# Mutations in an antibody Fv directed at a Curtobacterium DUF1508 protein

The target is a DUF1508 domain-containing protein from Curtobacterium.

Target sequence: MPNRLEWVRDAEDHWKVSFGADPLCEVTRARQYVVSSPDRSIRGAHSSLEGARAQVQAWVRWSGR

Starting Fv, with VH and VL each numbered sequentially: VH: QVQLVQSGAEVKKPGSSVKVSCKASGGTFSEYFISWVRQAPGQGLEWMGWIFPKFDNTNYAQKFQGRVIITADESSNTAYMELNSLKSEDTAVYYCAKEVLLKDEDNEYTTVGALVIWGQGTMVTVSS VL: DIVLTQTPLSLPVSLGDQASISCRSSQSLVNSYGNTFLHWYLQKPGQSPKLLIYKVSNRASGVPDRFSGSGSGTDFTLKISRVEAEDLGVYFCSQKDLSLRITFGAGTKLELK

The predicted pose of the binder on its target:
Amino acid sequence: MPNRLEWVRDAEDHWKVSFGADPLCEVTRARQYVVSSPDRSIRGAHSSLEGARAQVQAWVRWSGR
Amino acid sequence: QVQLVQSGAEVKKPGSSVKVSCKASGGTFSEYFISWVRQAPGQGLEWMGWIFPKFDNTNYAQKFQGRVIITADESSNTAYMELNSLKSEDTAVYYCAKEVLLKDEDNEYTTVGALVIWGQGTMVTVSS
Amino acid sequence: DIVLTQTPLSLPVSLGDQASISCRSSQSLVNSYGNTFLHWYLQKPGQSPKLLIYKVSNRASGVPDRFSGSGSGTDFTLKISRVEAEDLGVYFCSQKDLSLRITFGAGTKLELK
């Protein structure tokens, strides 16, 4: 399957993450980089954007995308 | 071969809490989901939640939200399930189980999507 | 939540019989990425559940070829071509959705007549 993660920074402290055309989760930078999804199935807090990216990549792998 | 070994049976009073452990041996602990599943005597299987230890990411079945806490300790390769405010209907065997990835012919890992490796189960009896 | 309905709940057989167990889901299990995370487990008396079939039709390692899975969408079937004594126990279907949440059917007890 194509690995089609796309990150769009739509504000200084905010990214929208999609897989192809499908929204997946959002990342907000505060004290940490906080990953969240509308259904709350993806949740995390990371010291770096790279940590947040790694979490999202793992989610794609284990969800069969 | 990865094995999941659980802590021993427990007898608890209503209103108390229980914490069951699940130690992984023979593999890499942090890189996969560990689920907790329970089975009341003579009943079916009931998924409680999972943890992905690498990211400390958890998800709980709605029925257990607010009463269950699933954690992991990477240094000891051990996951834990804590269930609070115990009632007699929480009497069950509690299992931990893990999913796996399989390598396909293109050397790419794909998810099986199923619970492949199961612990031996931990009986928790809640009685007044 | 996705509900899985198994039928029958009890299936009495003689050794050597063909057995067929149904699992019906409350919604289609086909996702837009081509996976159908519908699985079958066997729990023998006094044992932990063991995976038999994953993703509808794939036999897990060590599972004899007398076990087969089929189906699509909402209707799924596990077949045993020749029941042996070691096959007795409770069979559960299970699914995982795109949020990685898991549900099980109520189980089908395969038992001797």

All structures and outcomes here come from computation, not from experiment.

## 1. VL Leu98→Phe

VL Leu98→Phe merits attention because it is predicted to impair binding severely. This CDR-L3 leucine only grazes target Trp59, Ser63 and Arg65. The larger ring gains no firm packing, and elsewhere VH Asn57 loses its hydrogen bond to the target Arg43 backbone. The starting design remains the template, the best design so far.

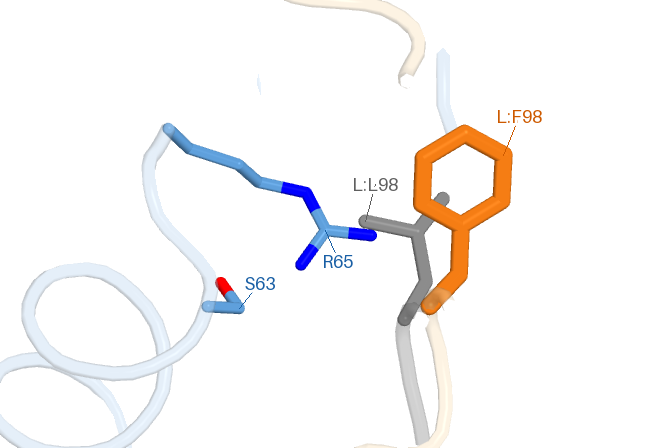
VL Leu98→Phe beside target Ser63 and Arg65, with the old side chain gray, the new one orange and target residues blue. These views use one predicted model apiece and draw its polar contacts as dashes; a bond that most other predictions lack is treated as absent in the text.

## 2. VH Phe55→Tyr

VH Phe55→Tyr is likely a major setback for predicted binding. In CDR-H2, Phe55 rests against target His46, Ala54, Gln55 and Ala58. An added hydroxyl may be hard to accommodate there, but the mutant cannot be placed reliably on the target, so this is conjecture.

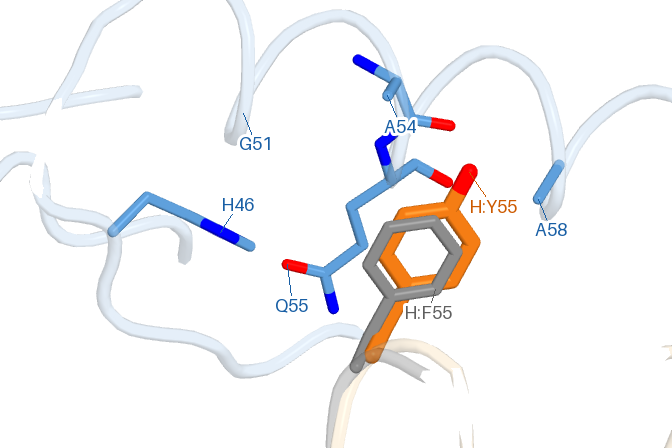
VH Phe55→Tyr, laid onto the template's pose, with target His46, Gly51, Ala54, Gln55 and Ala58.

## 3. VH Phe55→Asp + VL Ser99→Arg + VL Leu100→Phe

The prediction for VH Phe55→Asp + VL Ser99→Arg + VL Leu100→Phe is strongly affinity-reducing. Of the ring's former partners, the small, charged Asp55 keeps only target His46. In CDR-L3, Arg99 trades serine's hydrogen bond to target Asp39 for packing against Arg40 and Ser41, while Phe100 retains leucine's partners. Lost nonpolar contact at VH 55 is a plausible cause, though not an isolated one.

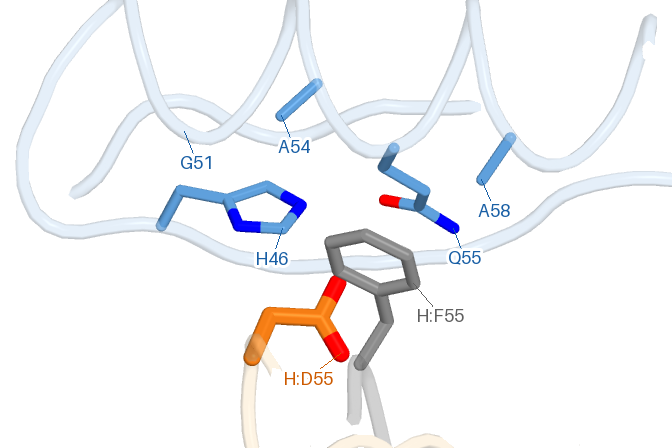
VH Phe55→Asp with target His46, Gly51, Ala54, Gln55 and Ala58.

## 4. VH Phe55→Ile + VH Asn57→Leu + VL Leu98→Phe

With VH Phe55→Ile + VH Asn57→Leu + VL Leu98→Phe, modelled binding weakens sharply. Ile55 meets target Ala54 and Gln55 but no longer His46 or Ala58. Leu57 lies against target Gln55 and Trp59, giving up the hydrogen bond to Arg43. VL Phe98 again makes only glancing contact and is harmful alone, so the cost of the VH mutations is uncertain.

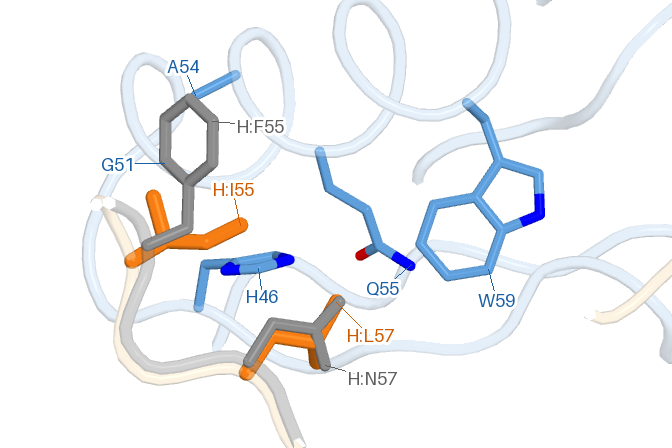
VH Phe55→Ile + VH Asn57→Leu with target His46, Gly51, Ala54, Gln55 and Trp59, the template laid onto the mutant's pose.

## 5. VH Asn57→Gly + VL Tyr33→Arg + VL Leu100→Thr

Calculations indicate that VH Asn57→Gly + VL Tyr33→Arg + VL Leu100→Thr strongly disfavors complex formation. In CDR-L1, Tyr33 lies against target Phe19 and Arg65 and hydrogen-bonds to Asp22. Arginine keeps only the Arg65 contact and brings a like charge near target Arg4. Gly57 forfeits the bond to target Arg43, and the shorter Thr100 loses target Trp62. Any of these may contribute.

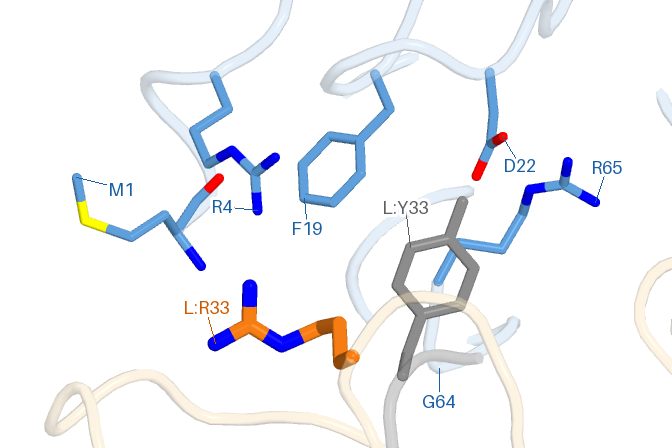
VL Tyr33→Arg with target Met1, Arg4, Phe19, Asp22, Gly64 and Arg65.

## 6. VH Asn57→Phe + VH Thr58→Ala + VL Leu100→Met

VH Asn57→Phe + VH Thr58→Ala + VL Leu100→Met merits attention because it is predicted to improve binding. Phe57 exchanges asparagine's hydrogen bond for packing against target Ile42, Arg43 and Trp59. Ala58 preserves its main-chain bond to target Arg43, and the flexible Met100, like leucine, covers target Trp59, Trp62 and Ser63.

Elsewhere, VH Asn59 gains hydrogen bonds to target Ser41 and Arg43, and VL Leu98 settles against target Arg65. VH Tyr32 loses target Trp62, and VL Ser99 its bond to target Asp39. An aromatic ring plausibly suits the nonpolar patch at target Ile42 and Trp59, but no mutation can be credited alone. This mutant becomes the template.

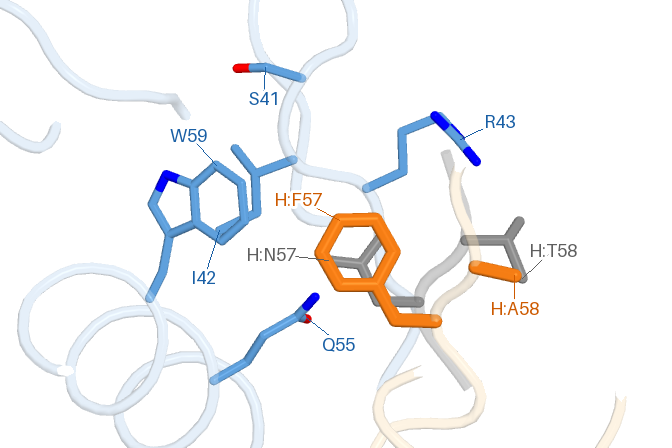
VH Asn57→Phe + VH Thr58→Ala with target Ser41, Ile42, Arg43, Gln55 and Trp59.

## 7. VL Asn35→Ser

VL Asn35→Ser is likely a wash for predicted binding. The CDR-L1 asparagine hydrogen-bonds to the backbone of target Gly64, which the shorter serine merely brushes. That bond appears dispensable, perhaps because water can replace it. The template keeps Asn35.

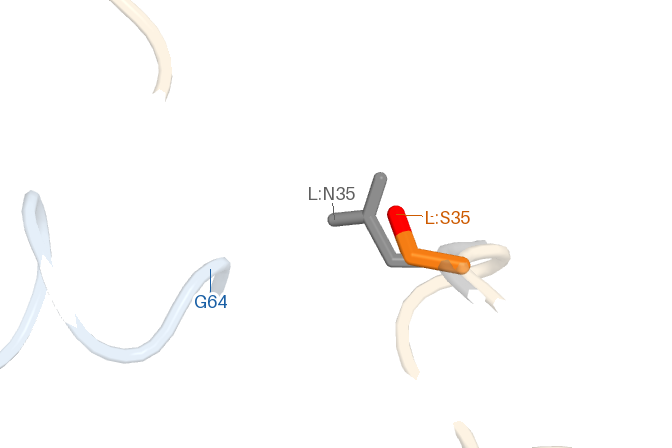
VL Asn35→Ser beside target Gly64.

## 8. VH Val100→Ala

VH Val100→Ala is computed to be strongly affinity-reducing. This CDR-H3 valine scarcely reaches target Trp62, and alanine makes no stable contact, so direct contacts do not explain the loss. Although hydrogen bonds appear elsewhere, VH Phe52 loses target Ala58 and VH Phe55 loses target Ala54. Valine may therefore brace the binding loops from within.

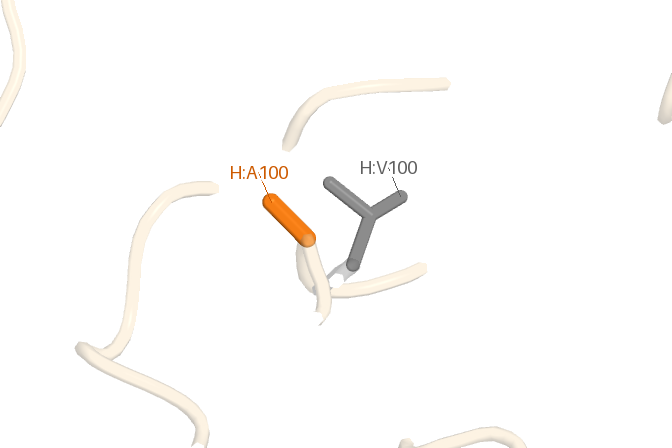
VH Val100→Ala, the template laid onto the mutant's pose, with no target residue near enough to draw.

## 9. VH Leu101→Trp

With VH Leu101→Trp, predicted binding weakens. Both side chains pack from CDR-H3 against target Arg61 and Trp62, and VH Tyr32 regains its contact with that tryptophan. The contacts offer no clear cause; the bulky indole may simply fit less comfortably than leucine.

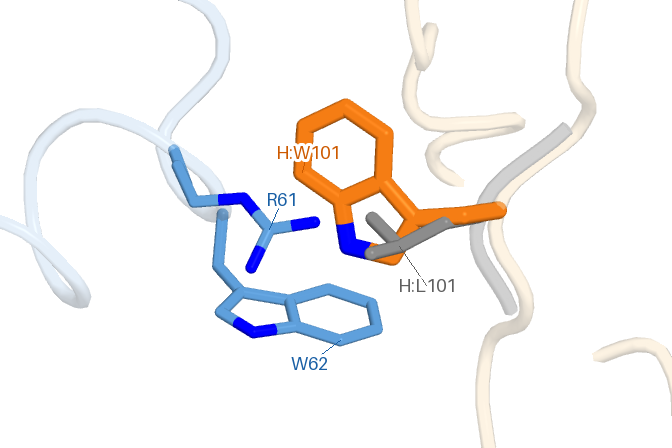
VH Leu101→Trp with target Arg61 and Trp62.

## 10. VH Glu31→Met + VH Phe55→Thr + VH Phe57→Trp

Calculations indicate that VH Glu31→Met + VH Phe55→Thr + VH Phe57→Trp strongly disfavors complex formation. Position 31, in CDR-H1, stays at the fringe of target Trp62. Thr55 retains only target Ala54. Trp57 hydrogen-bonds to the target Arg43 backbone and meets Gln55 and Trp59, but leaves Ile42. VH Trp50 and Phe52 also lose target Trp59 and Trp62, respectively, suggesting that the aromatic face of CDR-H2 is broadly disturbed.

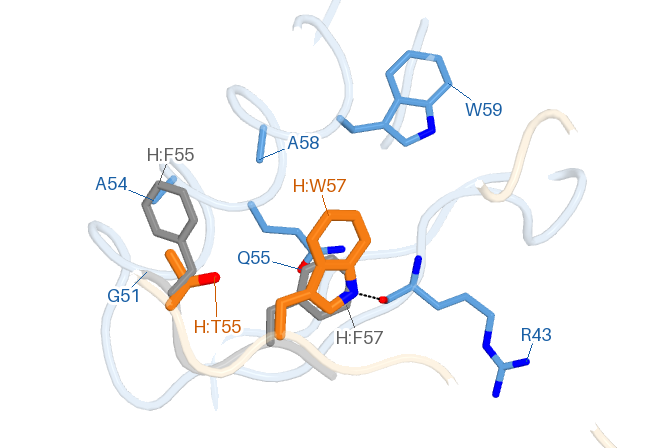
VH Phe57→Trp + VH Phe55→Thr with target Arg43, Gly51, Ala54, Gln55, Ala58 and Trp59, the template laid onto the mutant's pose.

## 11. VL Leu98→Arg

VL Leu98→Arg is of interest because it is expected to impair binding. In the current template, Leu98 lies against target Arg65. Arginine replaces that packing with a close approach of positive charges. Repulsion may contribute, but the earlier result with neutral phenylalanine suggests that leucine's fit also matters.

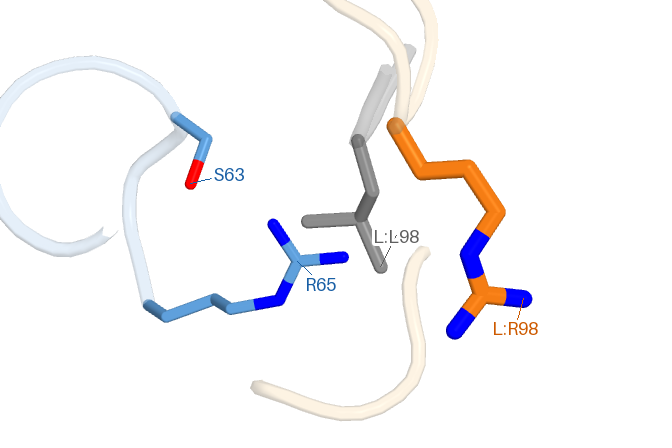
VL Leu98→Arg with target Ser63 and Arg65.

## 12. VH Glu99→Asp

VH Glu99→Asp likely makes little difference to predicted binding. Either CDR-H3 acid rests against target Trp62, so shortening the side chain by a methylene while keeping its charge appears tolerable. The template keeps Glu99.

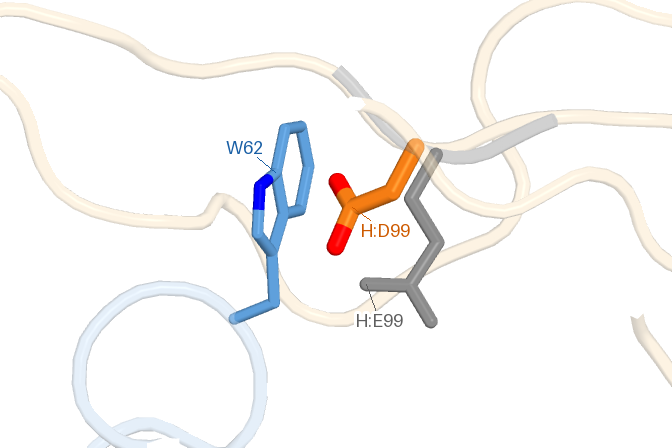
VH Glu99→Asp beside target Trp62.

## 13. VH Ala58→Ile

The prediction for VH Ala58→Ile is affinity-enhancing. Both residues bond to target Arg43 through their main chain, and isoleucine adds no target contact of its own. Elsewhere, VH Tyr32 returns to target Trp62, while VH Phe57 loses its packing against target Arg43. The benefit is presumably indirect, perhaps because a β-branched residue steadies the CDR-H2 backbone. This mutant becomes the template.

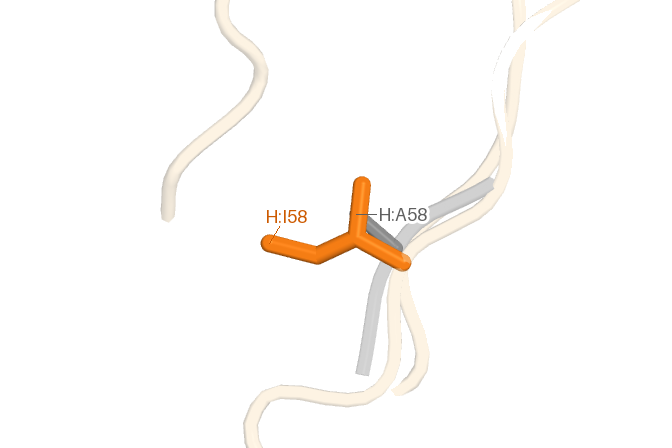
VH Ala58→Ile, with no target residue near enough to draw.

## 14. VL Leu98→Glu

With VL Leu98→Glu, modelled binding weakens greatly. Glutamate replaces leucine's packing against target Arg65 with a salt bridge, and hydrogen bonds form elsewhere, but VH Phe33 loses target Trp59. The polar gains may not repay the cost of desolvating a carboxylate. Since either charge fares poorly here, as does a ring, aliphatic fit seems to outweigh charge pairing.

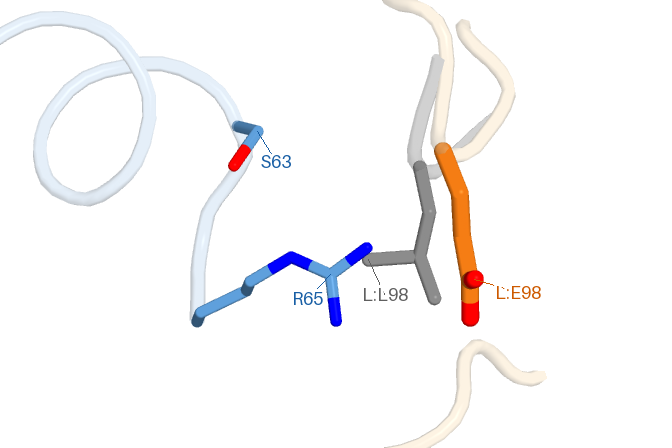
VL Leu98→Glu with target Ser63 and Arg65.

## 15. VH Phe57→Pro + VL Tyr33→Phe + VL Leu98→Pro

Calculations indicate that VH Phe57→Pro + VL Tyr33→Phe + VL Leu98→Pro strongly disfavors complex formation. Pro57 gives up packing against target Ile42 and Trp59, and Pro98 only skims target Arg65. Both prolines may also distort their loops. VL Phe33 keeps target Phe19 and Arg65 but lacks the hydroxyl for Asp22, which bonds to VL Ser32 instead. The individual costs cannot be separated.

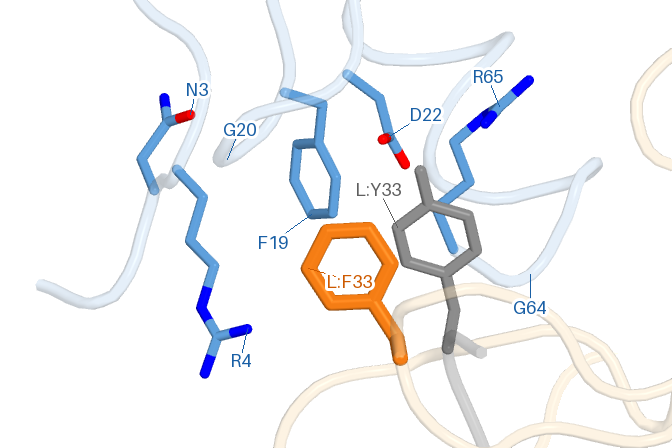
VL Tyr33→Phe with target Asn3, Arg4, Phe19, Gly20, Asp22, Gly64 and Arg65.

## The final design and the target's preferences

The best design is mutant 13, with far better predicted binding than the start. It carries VH Asn57→Phe + VH Thr58→Ile + VL Leu100→Met.

Final sequence: VH: QVQLVQSGAEVKKPGSSVKVSCKASGGTFSEYFISWVRQAPGQGLEWMGWIFPKFDFINYAQKFQGRVIITADESSNTAYMELNSLKSEDTAVYYCAKEVLLKDEDNEYTTVGALVIWGQGTMVTVSS VL: DIVLTQTPLSLPVSLGDQASISCRSSQSLVNSYGNTFLHWYLQKPGQSPKLLIYKVSNRASGVPDRFSGSGSGTDFTLKISRVEAEDLGVYFCSQKDLSMRITFGAGTKLELK

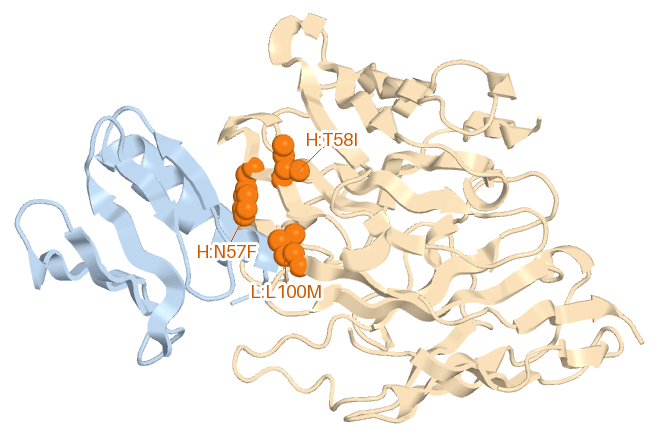
The final complex, with the target pale blue, the Fv pale orange and side chains that differ from the start as orange spheres.

The predictions favor an aromatic and aliphatic surface around the target helix bearing Trp59 and Trp62. VH Tyr32, Phe33, Trp50, Phe52 and Phe57 supply rings, while VH Leu101 and VL Met100 supply nonpolar chains. Support for Phe57 and Met100 comes only from a combined mutant. Farther along that helix, VH 55 fares best as phenylalanine. Away from firm target contact, β-branched VH Ile58 and Val100 each outperform alanine.

Near target Arg65, the models favor leucine at VL 98 and, less certainly, tyrosine at VL 33. VL 35 and VH 99 tolerate shorter polar residues. The predictions argue against adding even a hydroxyl to VH Phe55, trimming VH Val100, enlarging VH Leu101 to tryptophan, or placing a ring or charge at VL 98, even when a salt bridge results.